A leucine lies among the hydrophobic side chains of a helical patch on the target, a HAD family hydrolase from Microbulbifer, with polar and charged residues around it. A helical minibinder of 76 residues is modelled against this patch.

Target sequence: MGREIEWILFDLGGVLIELSGSPLPAQKMPVSDWLLTEPARSFEKGLISPSEFAHRIKQDLKLDHTVDEILSHFEQWPKGFYPGATELLVDISRKFGVSALSNTNAIHWPRITLEFRAHDYFEHIFASHKIGMAKPEIAFFLFAIETLKIHPKKIVFFDDNASNVATARIAGMQAYLVQGVQSTLNILEGILLSSKPERCQDFE

Starting binder: MSEEEQKEENREEAEEIMTIIEKILKAGRTQKFNERQKKPYRNVLRSLMEEARELLGDDEDIDELFDEDDFDDLFR

Here is the predicted structure of the unmutated complex.
């Protein structure tokens, strides 16, 4: 068994970073449906500007809000790290490499990096809008594997989206569906307990 | 561990790696890849193949277990 876990890879929103309320000032469709639309997906991959994104949203959903109101509302959707998240990241970084694999965008990125100071806790933040790839595209997972130079079986991935978890598994990672810090911690504790003490492993 | 037990463990591990390679190839067969996507795709697959070769050693021909031409078919 030469496959010890060496790296933990995290989704941000819904796992470590709280998203509160609606990303839009008025809902014309469920958030989950809206996130799959062409403007939302293009923005996640850095293909359109914040202004183009907000104009497309205003136009497509027939919103009465100004572009500035749409941008401001969308900017406030992330609230910060969940309680306990940064403590978890500091604790596990003593034993593992720790990185993030996030579908994010140019509006949220300054808050993630400057306000929430995410770089204090991750060796890498693989951000979809900077790389031009997004989950659940397998290429994004392969990009992370290549950058880390770690065998995929030595990587554990946490995400709150089932399609993302499934694709990580196809790429060879161990992957788990989680929501928030506590469910993530429960699985990590199981992983740590499955590591046999060296004394118990060598009884001859 | 006996040499025979180590060889069997290496073979099982190589087969696991070959399963990962096959799944990655299947996931890519219906996609159009842009330039940035091709590089990590090829590099990860090559790295996995090299590890399987190392585990199997000189005793096995990995080409019988996996056809490298499958990479090229994805990018034609």
């Amino acid at each position: 068994m030469g496959r010890e876990i060496e790296w933990i890879l995290f989704d941000l929103g819904g796992v470590l970073i709280e998203l509160s309320g609606s990303p839009l000032p008025a809902q014309k469709m469920p958030v989950s449906d809206w996130l799959l639309t062409e403007p939302a997906r293009s923005f996640e991959k850095g293909l359109i500007s914040p202004s183009e994104f907000a104009h497309r949203i205003k136009q497509d959903l027939k919103l009465d809000h100004t572009v500035d109101e749409i941008l401001s509302h969308f900017e406030q959707w992330p609230k910060g790290f969940y309680p306990g998240a940064t403590e978890l990241l500091v604790d596990i970084s003593r034993k593992f490499g720790v990185s993030a694999l996030s579908n994010t965008n140019a509006i949220h990125w300054p808050r993630i990096t400057l306000e929430f100071r995410a770089h204090d806790y991750f060796e890498h933040i693989f951000a979809s809008h900077k790389i031009g790839m997004a989950k659940p595209e397998i290429a994004f997972f392969l990009f992370a594997i290549e950058t880390l130079k770690i065998h995929p079986k030595k990587i554990v991935f946490f995400d709150d989206n089932a399609s993302n978890v499934a694709t990580a598994r196809i790429a060879g990672m161990q992957a788990y569906l989680v929501q928030g810090v506590q469910s993530t911690l429960n699985i990590l504790e199981g992983i740590l307990l499955s590591s046999k003490p060296e004394r118990c492993q060598d009884f001859e | 561990m006996s040499e025979e037990e180590q060889k069997e463990e290496n073979r099982e591990e190589a087969e696991e790696i070959m399963t990962i390679i096959e799944k990655i190839l299947k996931a890519g067969r219906t996609q159009k890849f842009n330039e940035r996507q091709k590089k990590p795709y090829r590099n990860v697959l090559r790295s996995l193949m090299e590890e399987a070769r190392e585990l199997l050693g000189d005793d096995e021909d990995i080409d019988e277990l996996f056809d490298e031409d499958d990479f090229d078919d994805l990018f034609r």

All structures and outcomes here are computed predictions, and none has been confirmed by experiment.

The leucine is L142. Residues numbered above 100 belong to the target, as do M1, G2 and R3; all others named are the binder's. Initially, I24 on the binder's first helix and P40, Y41 and V44 on its second surround L142. Each design is compared with the reference, the best binder so far, beginning with the starting sequence.

## Design 1: I17→L/Q37→A/E51→K

I17 grazes the target's R3 and H151, and Q37 rests on M133 and A139. E51 forms a salt bridge with the target's R3 and a hydrogen bond to H151.

The design ranks lower. L17 settles against H151, but A37 hardly reaches its partners and K51 has no lasting contact. R36 gains a backbone hydrogen bond to K130, while E13 loses its salt bridge to the target's R3. Replacing an acid with a base beside that arginine may contribute.

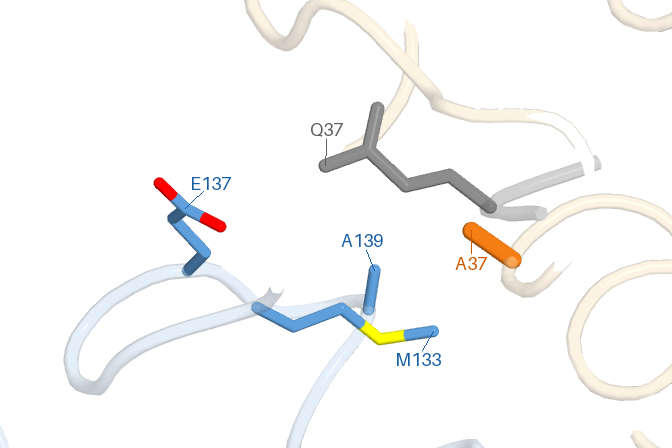
Q37→A near the target's M133, E137 and A139, with the old side chain gray, the new one orange and target residues blue. These views use one predicted model apiece and draw its polar contacts as dashes; the text goes by what most predictions agree on, which may be fewer bonds.

## Design 2: E9→L/E13→S/E51→L

E9 has no regular partner, whereas E13 and E51 both pair with the target's R3.

These edits are predicted to destabilize the complex greatly, and no reliable binding mode emerges. Removing both acidic partners of the arginine is a plausible cause.

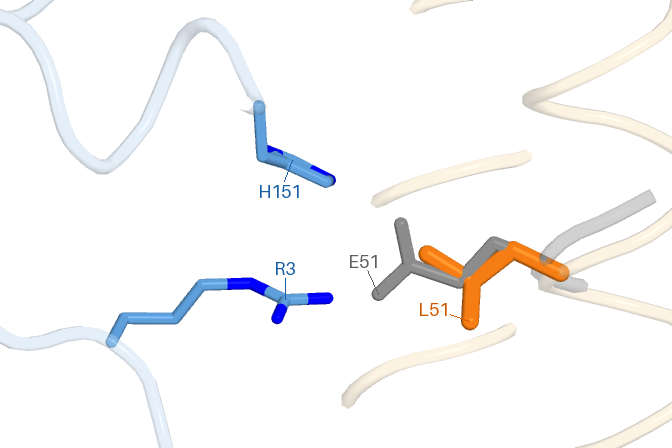
E51→L, overlaid on the earlier pose, near the target's R3 and H151.

## Design 3: R36→Q/N43→E/L48→P

R36 lies against I131 and hydrogen-bonds to its backbone, N43 hydrogen-bonds to E146, and L48 covers H151 and P152.

The variant ranks far lower, with its placement uncertain. Proline could disrupt the second helix, and E43 would bring a negative charge toward E146.

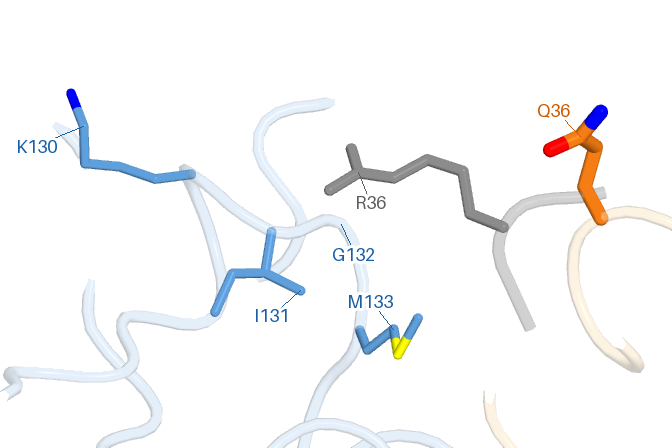
R36→Q, overlaid on the earlier pose, near the target's K130, I131, G132 and M133.

## Design 4: I24→M/Q37→W/N43→H

I24 nestles among I138, L142 and A171, Q37 meets M133 and A139, and N43 bonds to E146.

The combination is predicted to be very harmful, and the binder cannot be placed with confidence. Tryptophan may crowd the surface near M133, although the other edits also disturb established contacts.

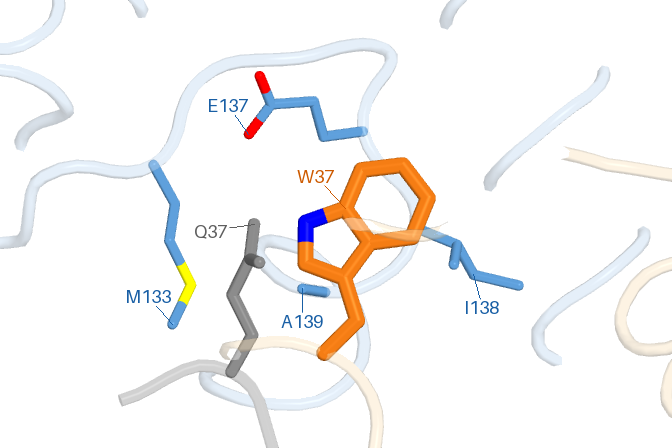
Q37→W near the target's M133, E137, I138 and A139.

## Design 5: Q37→F/Y41→W/E51→F

Q37 and Y41, a helical turn apart, cover M133, A139 and L142, while E51 holds the target's R3 and H151.

This design ranks far lower and yields no dependable pose. The larger rings may not fit between the proteins, and phenylalanine cannot reproduce the polar bonds of E51.

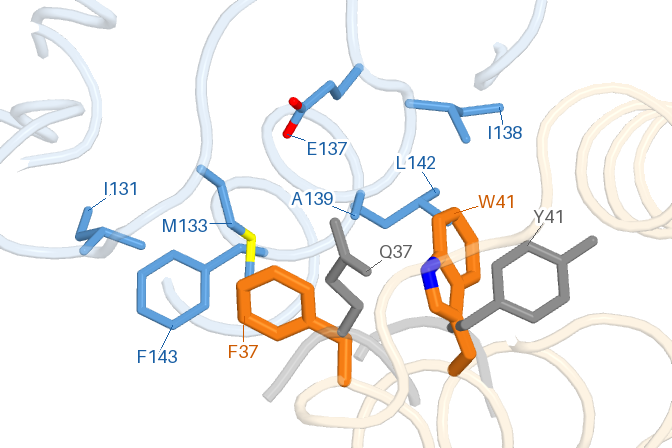
Y41→W and Q37→F, overlaid on the earlier pose, near the target's I131, M133, E137, I138, A139, L142 and F143.

## Design 6: K23→E/I24→V/L48→M

K23 only brushes I170. I24 contacts I138, L142 and A171, and L48 contacts H151 and P152.

The edits are predicted to destabilize the complex. E23 remains marginal, V24 merely skims L142, I170 and A171, and M48 keeps P152 but loses H151. Looser hydrophobic packing is the likely cost.

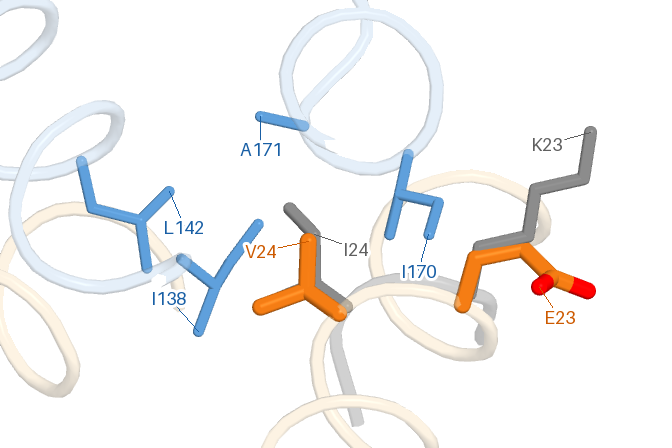
I24→V and K23→E near the target's I138, L142, I170 and A171.

## Design 7: R36→Q/Y41→R/E51→Q

R36 bonds to the I131 backbone, Y41 leans on L142, and E51 engages the target's R3 and H151.

The design ranks lower, and the binder adopts a different pose. Neither glutamine finds a stable partner. R41 touches M133, hydrogen-bonds to the G132 backbone and forms a salt bridge with E137, but also approaches a like charge. The new bonds apparently do not repay those lost.

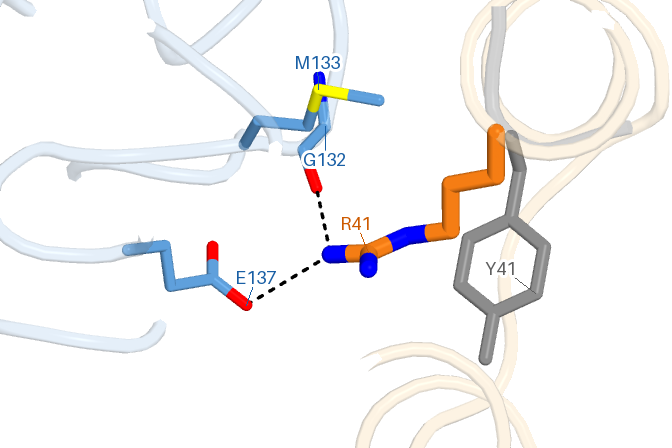
Y41→R, with the old binder overlaid on the new pose, near the target's G132, M133 and E137.

## Design 8: G28→V/Q31→E/P40→I

G28 makes no consistent contact, and Q31 grazes I138. P40 sits against L142, F143 and E146.

The set is predicted to be helpful and becomes the reference. I40 keeps the proline's partners and adds M133, which Q37 relinquishes; V28 and E31 touch I138 only lightly. Isoleucine probably fills this hydrophobic surface better, and replacing proline and glycine may steady the helices, though no edit is tested alone.

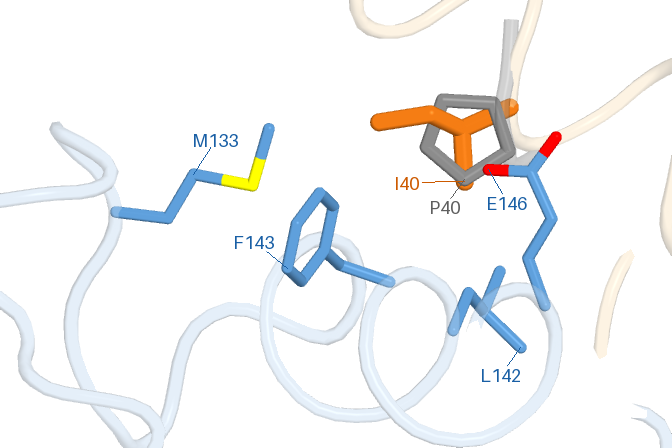
P40→I near the target's M133, L142, F143 and E146.

## Design 9: I20→E/D72→E/R76→K

In the new reference, I20 lies against K153 and G172. D72 and R76 have no lasting target contact.

The variant ranks far lower. Positions 72 and 76 stay unengaged, and E20 retains only K153, without a salt bridge. V44 also loses I145 and E146, and L48 loses P152. A charge at position 20 seems to unsettle the neighboring packing.

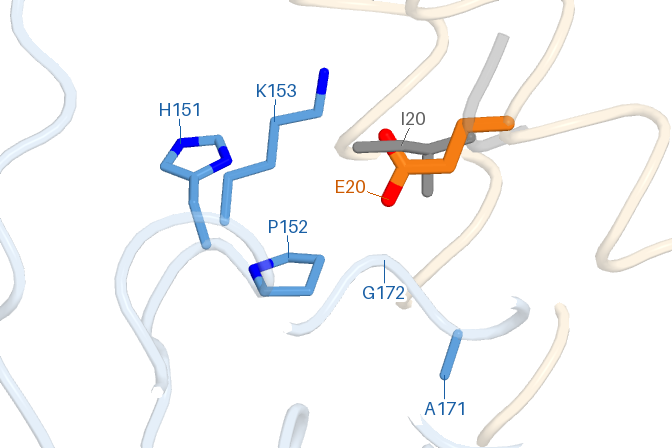
I20→E near the target's H151, P152, K153, A171 and G172.

## Design 10: E13→T/E16→L/Y41→I

Neither E13 nor E16 holds the target in this reference, while Y41 covers A139 and L142.

A large destabilization is predicted. I41 keeps only L142, T13 brushes K153, and L16 finds no partner. V44 loses E146, yet K23 gains I170 and F33 gains I138 and A139. These mixed changes do not explain so large a drop.

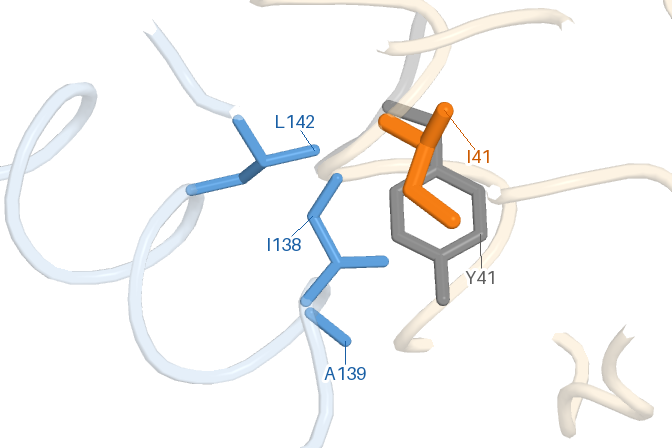
Y41→I near the target's I138, A139 and L142.

## Design 11: Q37→V/K39→H/E51→H

Q37 rests on A139, while K39 and E51 make only glancing contact with E146 and H151, respectively.

The design ranks far lower and has no trustworthy pose. Valine's branching may suit the second helix poorly, but the modest contacts at stake leave the cause unclear.

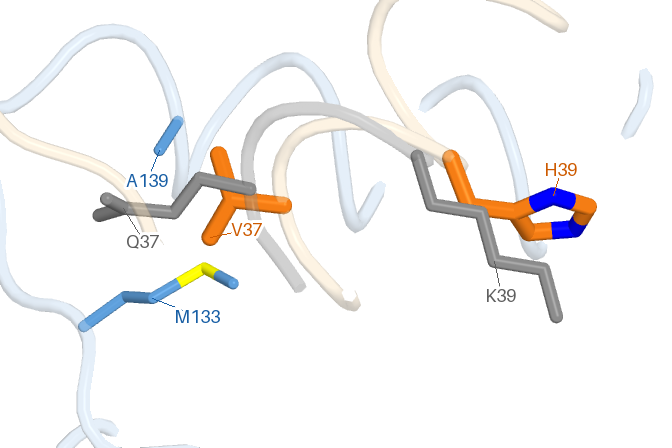
Q37→V and K39→H near the target's M133 and A139.

## Design 12: E12→R/E13→Y/N43→S

E12 and E13 lack steady partners, and N43 touches and hydrogen-bonds to E146.

The edits are predicted to be strongly harmful. Yet S43 preserves both interactions, and Y13 lies against the target's R3 and bonds to the backbone of its G2; R12 stays free. The contacts offer no explanation, although losing negative charge near the target's basic residues might matter.

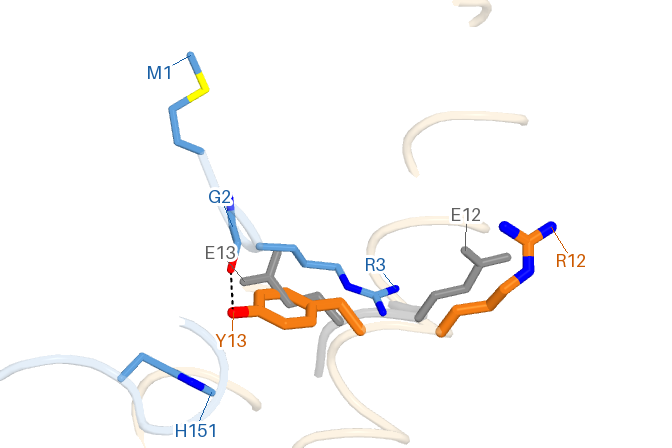
E13→Y and E12→R near the target's M1, G2, R3 and H151.

## Design 13: R36→A/Y41→F/E51→Y

R36 bonds to the I131 backbone and touches M133. Y41 covers A139 and L142, and E51 skims H151.

This combination ranks far lower. F41 keeps the tyrosine's partners, Y51 rests on H151, and A27 and Q37 gain I138 and M133, respectively. However, A36 no longer holds the target, and I40 loses M133. The missing arginine is a likely contributor.

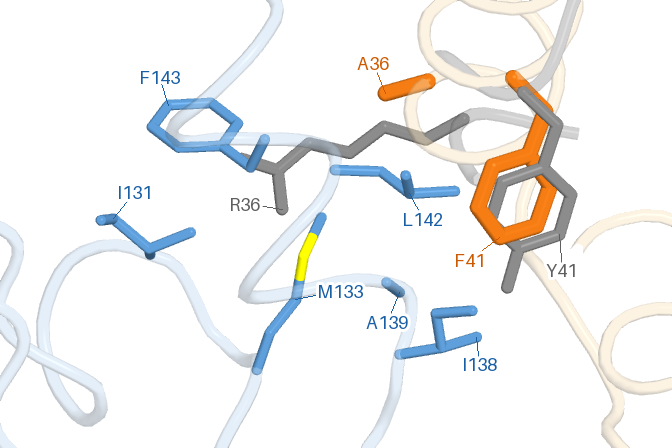
Y41→F and R36→A near the target's I131, M133, I138, A139, L142 and F143.

## Design 14: E16→D/E31→D/L48→A

E16 has no regular partner, E31 brushes I138, and L48 lies over H151 and P152.

The complex is predicted to be much less stable, with no convincing pose. Alanine is probably too short to replace the leucine, and aspartate at position 16 may weaken the first helix.

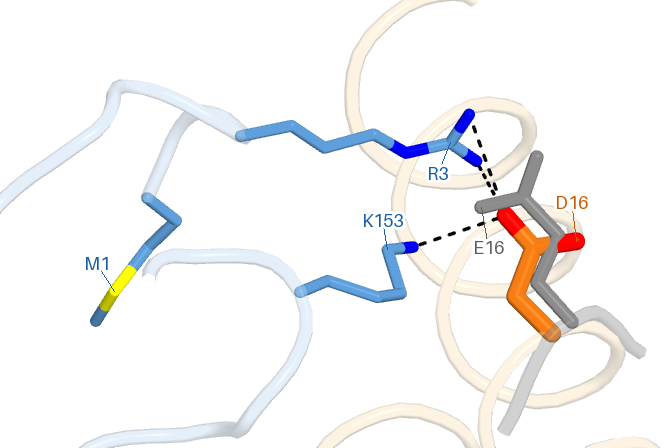
E16→D near the target's M1, R3 and K153.

## Design 15: A27→K/Y41→V/L65→V

A27 scarcely reaches I138 and I170, Y41 covers A139 and L142, and L65 has no steady target contact.

These edits are predicted to stabilize the complex and are kept. K27 lies against I138 and I170, probably through its long hydrocarbon stem. V41 retains L142, and V65 remains unengaged. F33 gains I138 and A139 and Q37 regains M133, while V44 loses I145 and E146. A smaller residue at 41 may admit F33, but that also happens in design 10, so it cannot alone explain the gain.

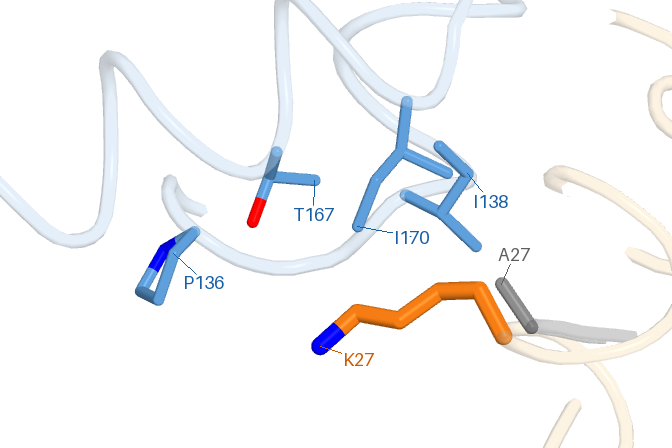
A27→K near the target's P136, I138, T167 and I170.

## What the predictions favor

Design 15 is the best overall, ranking above the start with a confidently predicted interface. It carries A27→K/G28→V/Q31→E/P40→I/Y41→V/L65→V.

Final binder: MSEEEQKEENREEAEEIMTIIEKILKKVRTEKFNERQKKIVRNVLRSLMEEARELLGDDEDIDEVFDEDDFDDLFR

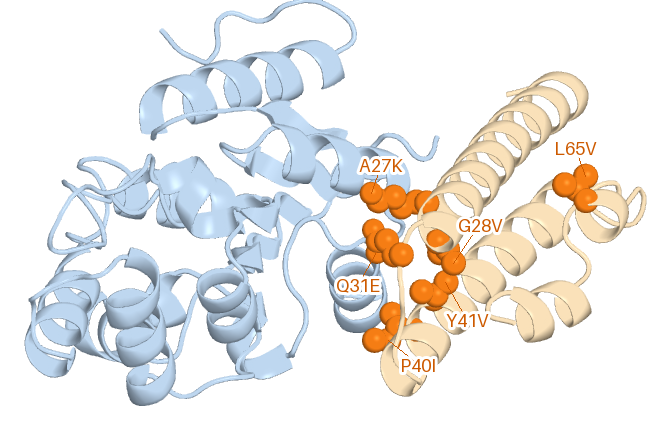
The final complex, with the target pale blue, the binder pale orange and side chains that differ from the start as orange spheres.

The predictions favor aliphatic side chains around the target's L142, supplied by binder I24, I40, V41 and V44, with I40 also covering M133 and F143. Hydrophobic I20 meets K153 and G172, and L48 meets P152. Around I138, the favored design offers the long stem of K27, the ring of F33 and a backbone hydrogen bond from E31.

Polar residues line the rim: R36 bonds to the I131 backbone, N43 to E146 and E51 to H151, while Q37 rests on M133 and A139. Every design that replaces one of these ranks lower.

Because edits always come in groups, individual preferences remain inferences. The predictions argue against a charge at binder position 20, shorter side chains at 24 or 48, large rings at 37, proline within the second helix, and removing the acids near the target's R3.